Mutational Analysis of a Nanobody Designed against MftB

The target was the mycofactocin binding protein MftB from Bowmanella, or possibly one domain of it: MRSLQAADIQLTEYHTPPHWVVYVGQYKQTLLFPSKAKVLYDFIQQSDSVPFSSRVLREQFAGTDDEFLQLIDRLLSAGLLVQSI

The starting binder was a 126-residue nanobody: EVQLQASGGGLVQAGGSLRLSCAASGRTDGIRYFAWFRQAPGKEREFVTAILWSVGLTSYTDSVKGRFTISRDNAKNTVYLEMNSLKPEDTAVYYCATRVTYSPGSLTTEEEYDYWGQGTQVTVSS

This is the structural model for those sequences.
Amino acid sequence: MRSLQAADIQLTEYHTPPHWVVYVGQYKQTLLFPSKAKVLYDFIQQSDSVPFSSRVLREQFAGTDDEFLQLIDRLLSAGLLVQSI
Amino acid sequence: EVQLQASGGGLVQAGGSLRLSCAASGRTDGIRYFAWFRQAPGKEREFVTAILWSVGLTSYTDSVKGRFTISRDNAKNTVYLEMNSLKPEDTAVYYCATRVTYSPGSLTTEEEYDYWGQGTQVTVSS
């Protein structure tokens, strides 16, 4: 079963609700996320890794399944999350 | 530039099962989501389910939860829809669709999908 992990990269971040601003120095890019994305990211980072099928991860997110899938997609695409075996 | 081919439809008795397939070809490396929609005669096309291609997370419309399962085969660029406990109300043409463009639009909105298959007919008799 595959899991999500926080990527091993250095981030500079500001959390100014409802926005979460992330600078990824390796890519010289500034990314803008909703605060809900930071909640997911922090949970995954603190948990070391979280299985994809675990209801525990979904329970951390206050929103629709639609929003959840799209925020996970954004975090993966931005390189903040990675899949682990 | 993505082509989708849906198959596996047919006639089945109420309570029965079918498995649909949707195979993607062409420029498939950018696919973010696959979805199934369906359209019953005289009705608007409606969302059934979607899968986030990268990790396999899924979303379902309420009327199919617990009965339908979407799954993927990454090696074949194919998604499946396993339909169990079929009801006459499930009778429709089933369409697969892909979303390759990042967009904040809802996964349940037809206009958010870039490529569509031709559809496969599912008929559930009572």
């Amino acid at each position: 079963m595959r899991s999500l992990q926080a990527a091993d990269i250095q981030l500079t971040e500001y959390h100014t609700p409802p926005h979460w601003v992330v600078y990824v120095g390796q890519y010289k890019q500034t990314l803008l996320f909703p605060s809900k994305a930071k909640v997911l990211y922090d949970f995954i980072q603190q948990s070391d890794s979280v299985p994809f099928s675990s209801r525990v991860l979904r329970e951390q997110f206050a929103g629709t399944d639609d929003e959840f899938l799209q925020l996970i997609d954004r975090l993966l695409s931005a390189g903040l999350l990675v899949q682990s075996i | 530039e993505v082509q989708l081919q849906a198959s596996g439809g047919g006639l089945v008795q109420a309570g029965g099962s079918l498995r649909l397939s949707c195979a993607a070809s062409g420029r498939t490396d950018g696919i973010r989501y696959f979805a199934w929609f369906r359209q019953a005669p005289g009705k608007e096309r409606e969302f059934v389910t979607a899968i986030l291609w990268s990790v396999g997370l899924t979303s379902y419309t309420d009327s199919v939860k617990g009965r339908f399962t979407i799954s993927r085969d990454n090696a074949k660029n194919t998604v499946y829809l396993e339909m169990n406990s079929l009801k006459p109300e499930d009778t429709a043409v089933y369409y697969c669709a892909t979303r390759v463009t990042y967009s904040p639009g809802s996964l349940t909105t037809e206009e958010e999908y870039d490529y569509w298959g031709q559809g496969t007919q599912v008929t559930v008799s009572s």

The site centred on a helical stretch of the target from Asp66 to Ser77, where nonpolar Phe68, Leu69, Ile72 and Leu76 lay among polar Asp66, Gln70, Asp73 and Arg74, with Phe52 and Gln83 alongside. All three of the binder's CDR loops contacted it. Residues are numbered sequentially along each chain, not by an antibody scheme. All structures and binding effects were computed, not measured. Each candidate was made from, and compared with, the current lead, initially the starting nanobody.

(1) The first candidate combined S54A in CDR2 with S106Y and L107E in CDR3. The binder's Ser54 had hydrogen-bonded through its backbone to target Gln83, Ser106 had bonded to Asp66, and Leu107 had packed against Asp66, Leu69 and Gln70. With these mutations, the modelled binder appeared to bind far less tightly. No reliable complex emerged; a glutamate beside the target's acidic Asp66 was one plausible cause.

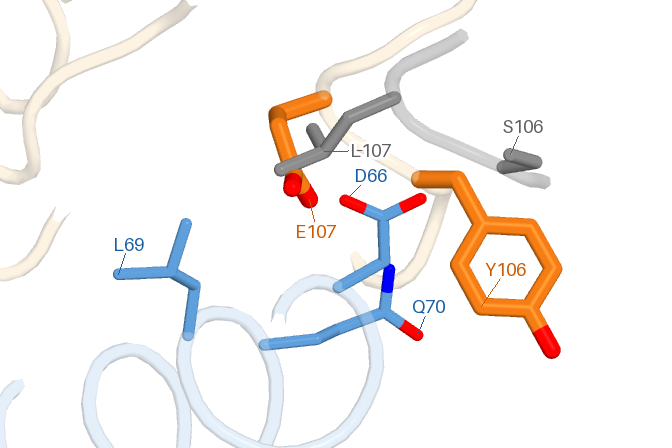
L107E and S106Y near target Asp66, Leu69 and Gln70, with old side chains gray, new ones orange and target residues blue. Each close-up shows one of several predicted models, with close polar atoms joined by dashes; the description keeps to bonds found in a majority of the models.

(2) L52V and V55L altered CDR2, where Leu52 had touched target Leu69, Ile72 and Asp73, and Val55 had touched Phe52, Leu76 and Gln83. Introducing them greatly lowered predicted affinity. The binder could not be placed with confidence, suggesting that shape mattered here as well as hydrophobicity.

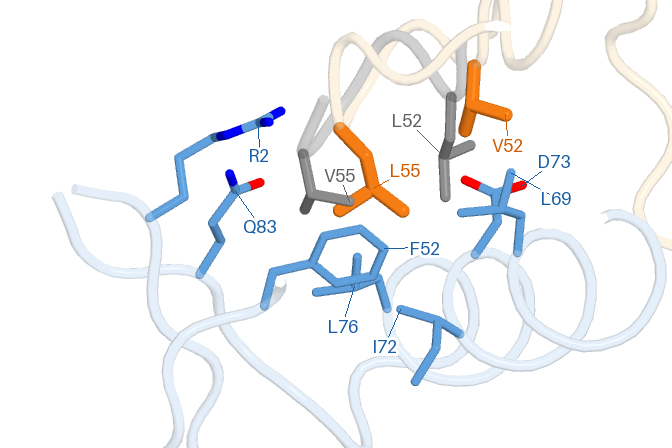
V55L and L52V near target Phe52, Leu69, Ile72 and Leu76.

(3) L57F replaced a CDR2 leucine resting on target Phe68, Leu69 and Ile72. Should it be made, the model indicated, recognition would improve. The ring kept those partners and also reached the target's Leu4, Phe52 and Leu57, probably filling a hydrophobic pocket more completely. This candidate became the current lead.

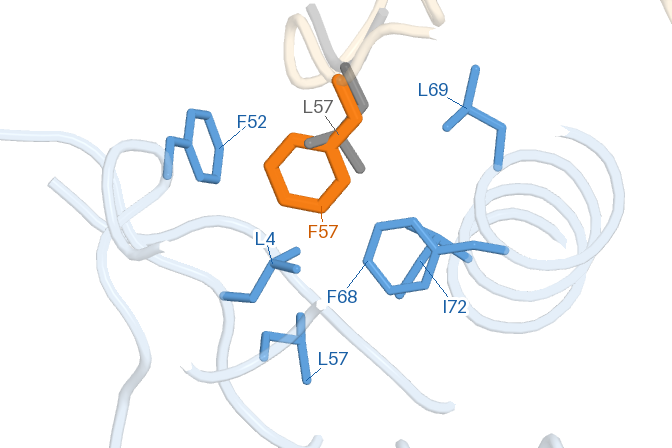
L57F among target Leu4, Phe52, Leu57, Phe68, Leu69 and Ile72.

(4) S54N enlarged the serine whose backbone bonded to target Gln83. With it, predicted binding appeared much weaker. Asn54 lost that bond and only grazed the target, while the binder's Arg99 and Gly105 lost their bonds to Gln70. The larger side chain may have shifted the binder.

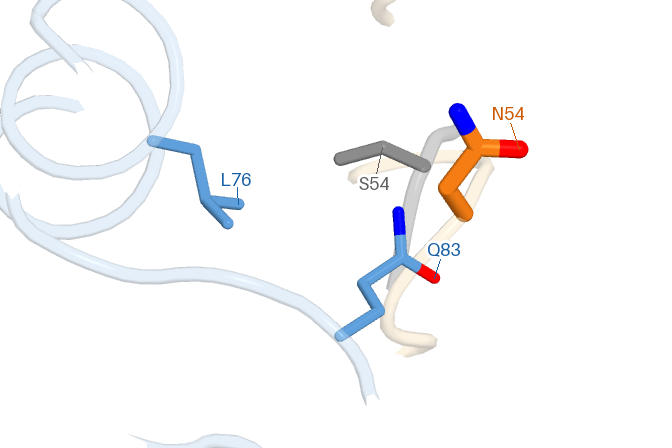
S54N beside target Leu76 and Gln83.

(5) Y102L and L107V changed CDR3, where Tyr102 had bonded to target Arg74 and Leu107 had covered Asp66, Leu69 and Gln70. Introducing both kept predicted affinity about level, and the lead stood. Leu102 lay against Ser77, while Val107 touched only Asp66 but retained the backbone bond to it. The lost contacts were perhaps dispensable, or offset.

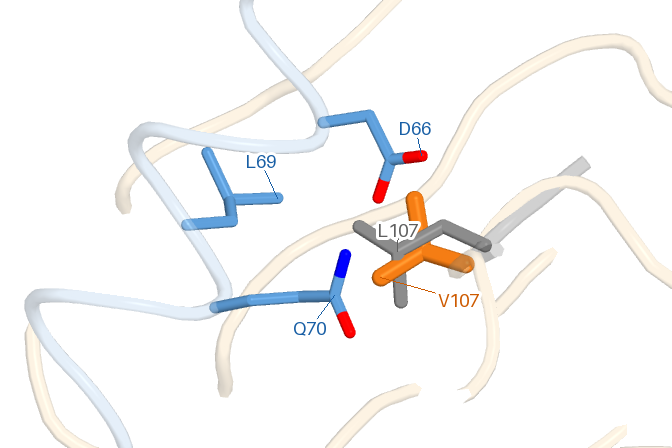
L107V near target Asp66, Leu69 and Gln70.

(6) Y102L, again removing the tyrosine on target Arg74, was paired with S59T at a CDR2 serine touching Asp65. Recognition was predicted to improve, and both were carried forward. Thr59 additionally reached Leu69, plausibly through its extra methyl group, whereas Leu102 made only glancing contact. Neither mutation was tested alone.

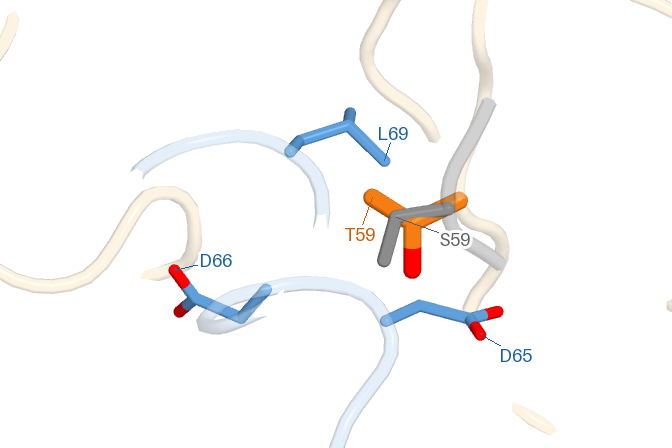
S59T near target Asp65, Asp66 and Leu69.

(7) Y33F removed a CDR1 hydroxyl bonded to target Asp73, and L107V again shortened the leucine on Leu69 and Gln70. With both, the modelled binder appeared to bind far less tightly. Phe33 still packed but could not form the bond, and Val107 touched only Asp66. L107V had been tolerated in another background, which cast suspicion on Y33F.

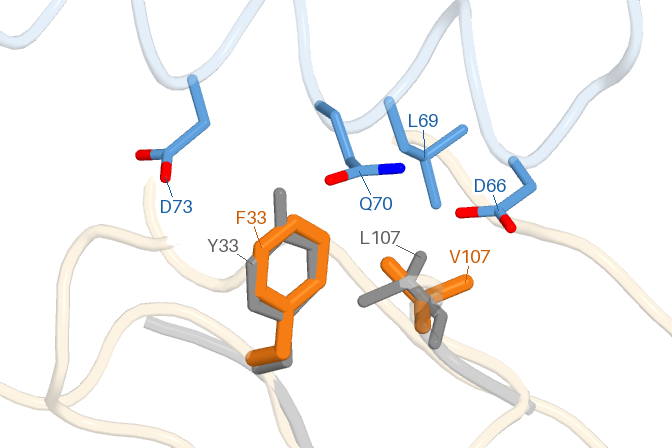
Y33F and L107V near target Asp66, Leu69, Gln70 and Asp73.

(8) F57W enlarged the ring in the hydrophobic pocket, R99S removed a CDR3 arginine bonded to target Gln70, and E112G changed a residue without steady target contact. Introducing all three raised predicted affinity, giving a new lead. Trp57 kept every pocket partner except Leu69, Ser99 and Gly112 made no lasting contact, and Thr59 gained a bond to target Asp65. The indole may have fitted better, although its contribution was not isolated.

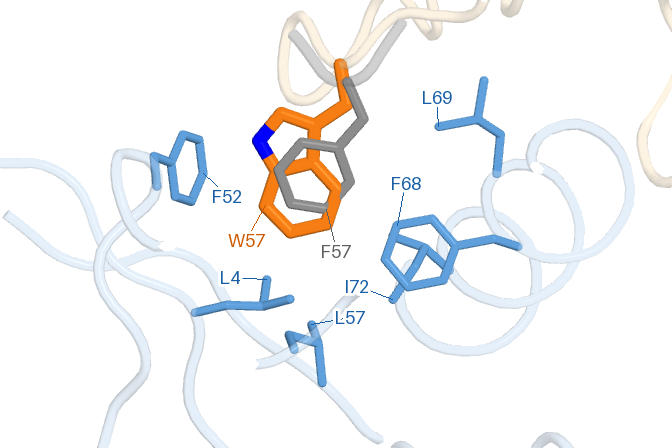
F57W among target Leu4, Phe52, Leu57, Phe68, Leu69 and Ile72.

(9) W57Y replaced the pocket tryptophan, and S106Q a serine that now only brushed target Asp66 and Gln70. Should both be made, recognition was expected to deteriorate sharply. Tyr57 exchanged the target's Leu57 for Leu69, Gln106 scarcely touched the target, and the bonds to Gln83 and Asp65 disappeared. A hydroxyl may have been unwelcome in so nonpolar a pocket.

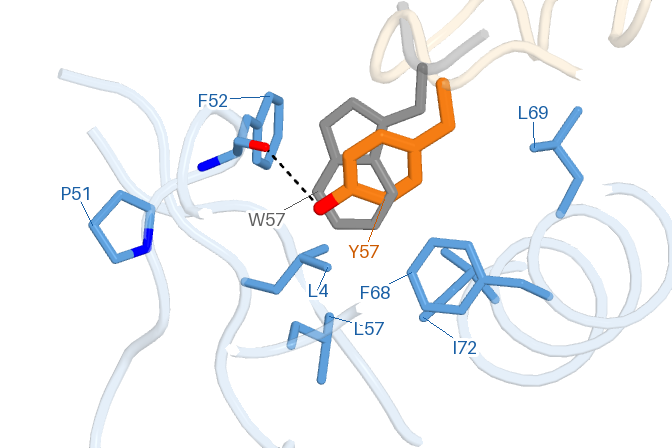
W57Y among target Leu4, Phe52, Leu57, Phe68 and Ile72.

(10) Y33F, at a tyrosine now simply packed against target Asp73, accompanied W57L and T59S, which reverted the pocket residue and the threonine on Asp65 and Leu69. With these, predicted binding appeared weaker. Phe33 added Leu69 and Gln70, but Leu57 of the binder reached only Phe68, Leu69 and Ile72, and Ser59 merely packed against Asp65. An underfilled pocket probably contributed.

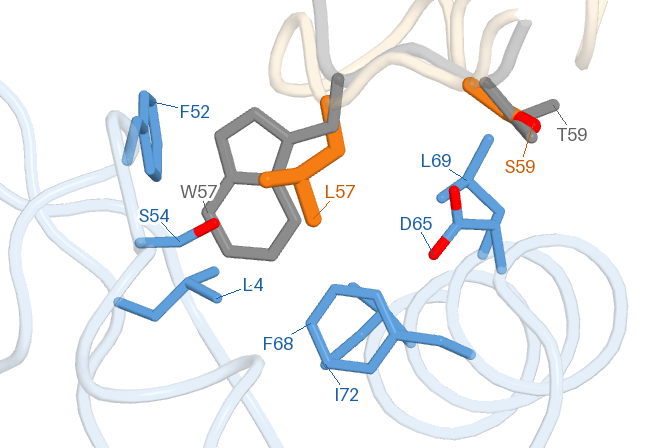
W57L and T59S near target Phe52, Asp65, Phe68, Leu69 and Ile72.

(11) V55Y replaced the valine lying against target Phe52 and Gln83. Introducing it greatly lowered predicted affinity. No dependable binding arrangement was found, presumably because the ring was too bulky for this position.

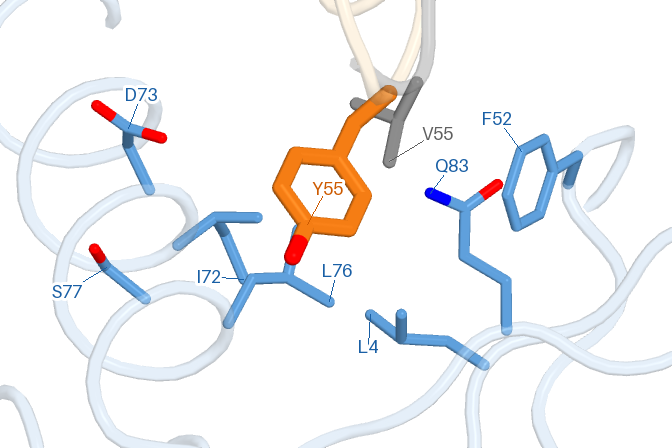
V55Y laid onto the earlier design's pose, near target Phe52, Leu76 and Gln83.

(12) Y33F, at the tyrosine on target Asp73, was combined with T108F, at a CDR3 threonine grazing Asp66. Recognition was predicted to deteriorate markedly. Phe33 left Asp73 for Leu69 and Gln70, Phe108 met Asp66, and the binder's Leu102 lost Arg74 and Ser77. Phenylalanine may have been a poor partner for either aspartate.

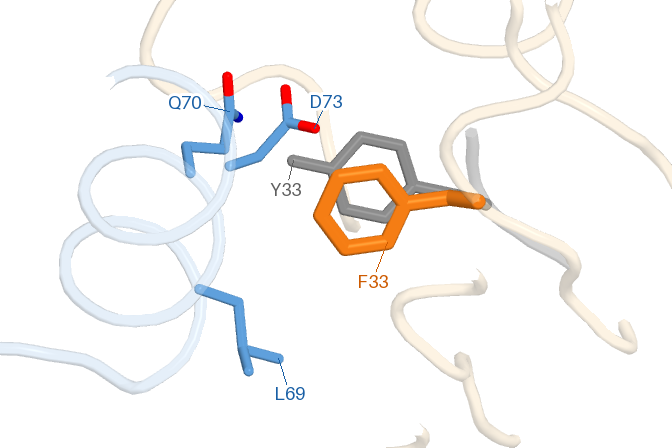
Y33F near target Leu69, Gln70 and Asp73.

(13) S103K and G105R added positive charge to CDR3, where Ser103 had skimmed target Gln70 and Arg74 and the Gly105 backbone had bonded to Gln70. With both, the modelled binder appeared to bind less tightly. Lys103 sat against Arg74, probably incurring repulsion, and Arg105 held no steady contact.

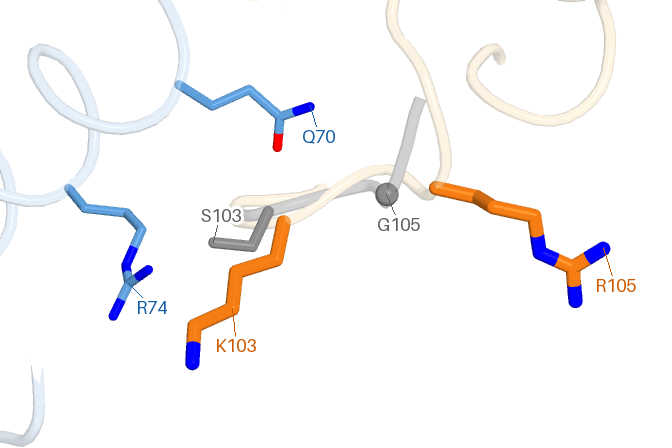
S103K and G105R near target Gln70 and Arg74.

(14) Y33T and S54T placed threonines at the binder's contacts with target Asp73 and Gln83, respectively. Introducing them lowered predicted affinity severely. No credible complex remained to explain why, although loss of the ring or crowding at position 54 could have been responsible.

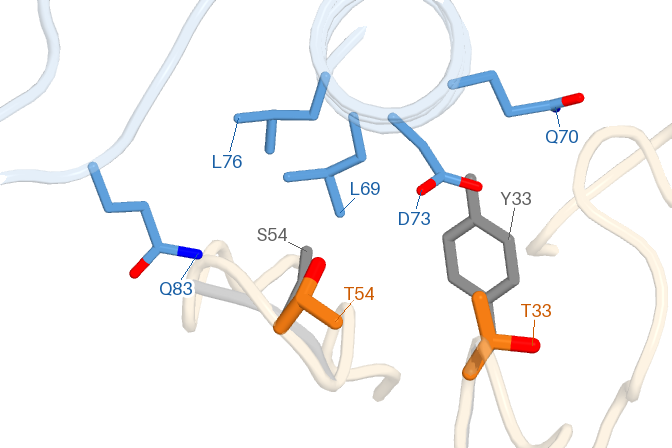
S54T and Y33T laid onto the earlier design's pose, near target Asp73, Leu76 and Gln83.

(15) V55I lengthened the valine on target Phe52 and Gln83. Should it be made, recognition was expected to continue essentially unaltered, so the lead was retained. Ile55 added Leu76, but the binder's Leu52 lost Leu69 and Ile72, so gains and losses may have cancelled.

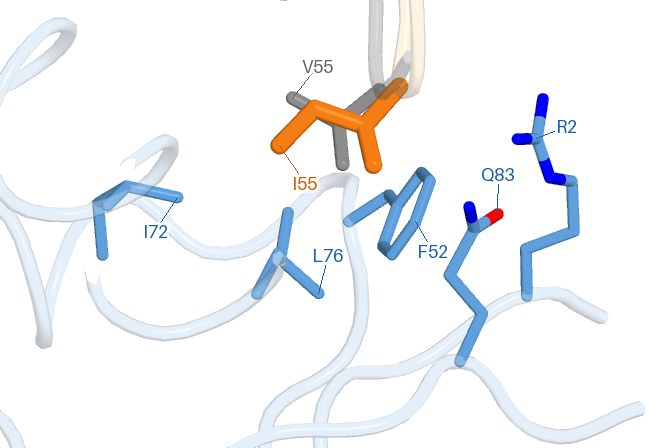
V55I near target Phe52, Leu76 and Gln83.

(16) S103F replaced the serine skimming target Gln70 and Arg74, and L107G removed the side chain covering Asp66, Leu69 and Gln70. With both, predicted binding appeared far weaker. The complex could not be modelled reliably; lost packing and a more flexible CDR3 were possible causes.

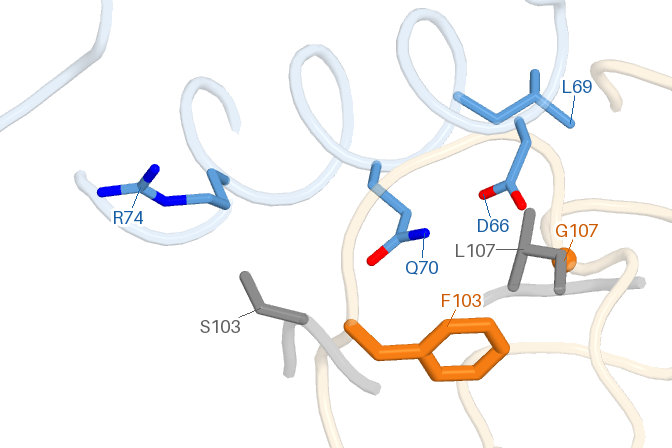
L107G and S103F laid onto the earlier design's pose, near target Asp66, Leu69, Gln70 and Arg74.

The best design overall was candidate 8, carrying L57W, S59T, R99S, Y102L and E112G. It had a confidently modelled interface and was predicted to bind far better than the starting nanobody: EVQLQASGGGLVQAGGSLRLSCAASGRTDGIRYFAWFRQAPGKEREFVTAILWSVGWTTYTDSVKGRFTISRDNAKNTVYLEMNSLKPEDTAVYYCATSVTLSPGSLTTEEGYDYWGQGTQVTVSS

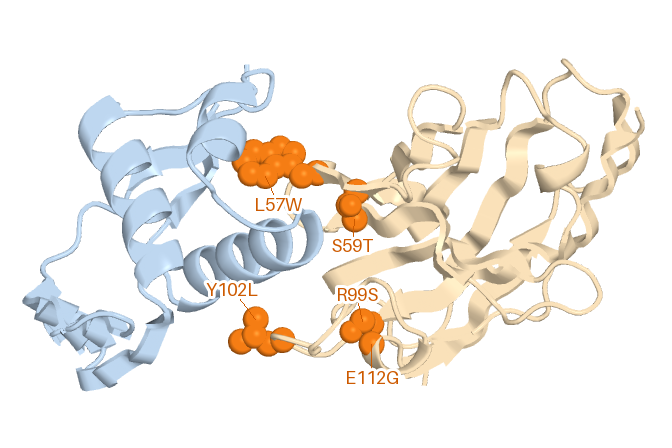
The final complex, with the target pale blue, the binder pale orange and side chains differing from the start as orange spheres.

Taken together, the predictions favored a large aromatic at binder position 57, tryptophan or phenylalanine, in the pocket of target Leu4, Phe52, Leu57, Phe68 and Ile72. Around it, they favored Leu52 on the helix, a small Ser54 with its backbone bonded to target Gln83, valine or isoleucine at 55, and Thr59 against target Asp65 and Leu69. In CDR1, Arg32 formed a salt bridge with target Asp73 but was never varied, and every candidate that replaced Tyr33 fared worse. In CDR3, the favored design had Leu102 against target Asp73, Arg74 and Ser77, with Gly105 and Leu107 making backbone bonds to Gln70 and Asp66.

The predictions most clearly disfavored asparagine at binder position 54 and tyrosine at 55. On the weaker evidence of combined mutations, they also disfavored valine at 52 paired with leucine at 55, tyrosine at 57, glutamate or glycine at 107, and positive charge facing the target's Arg74.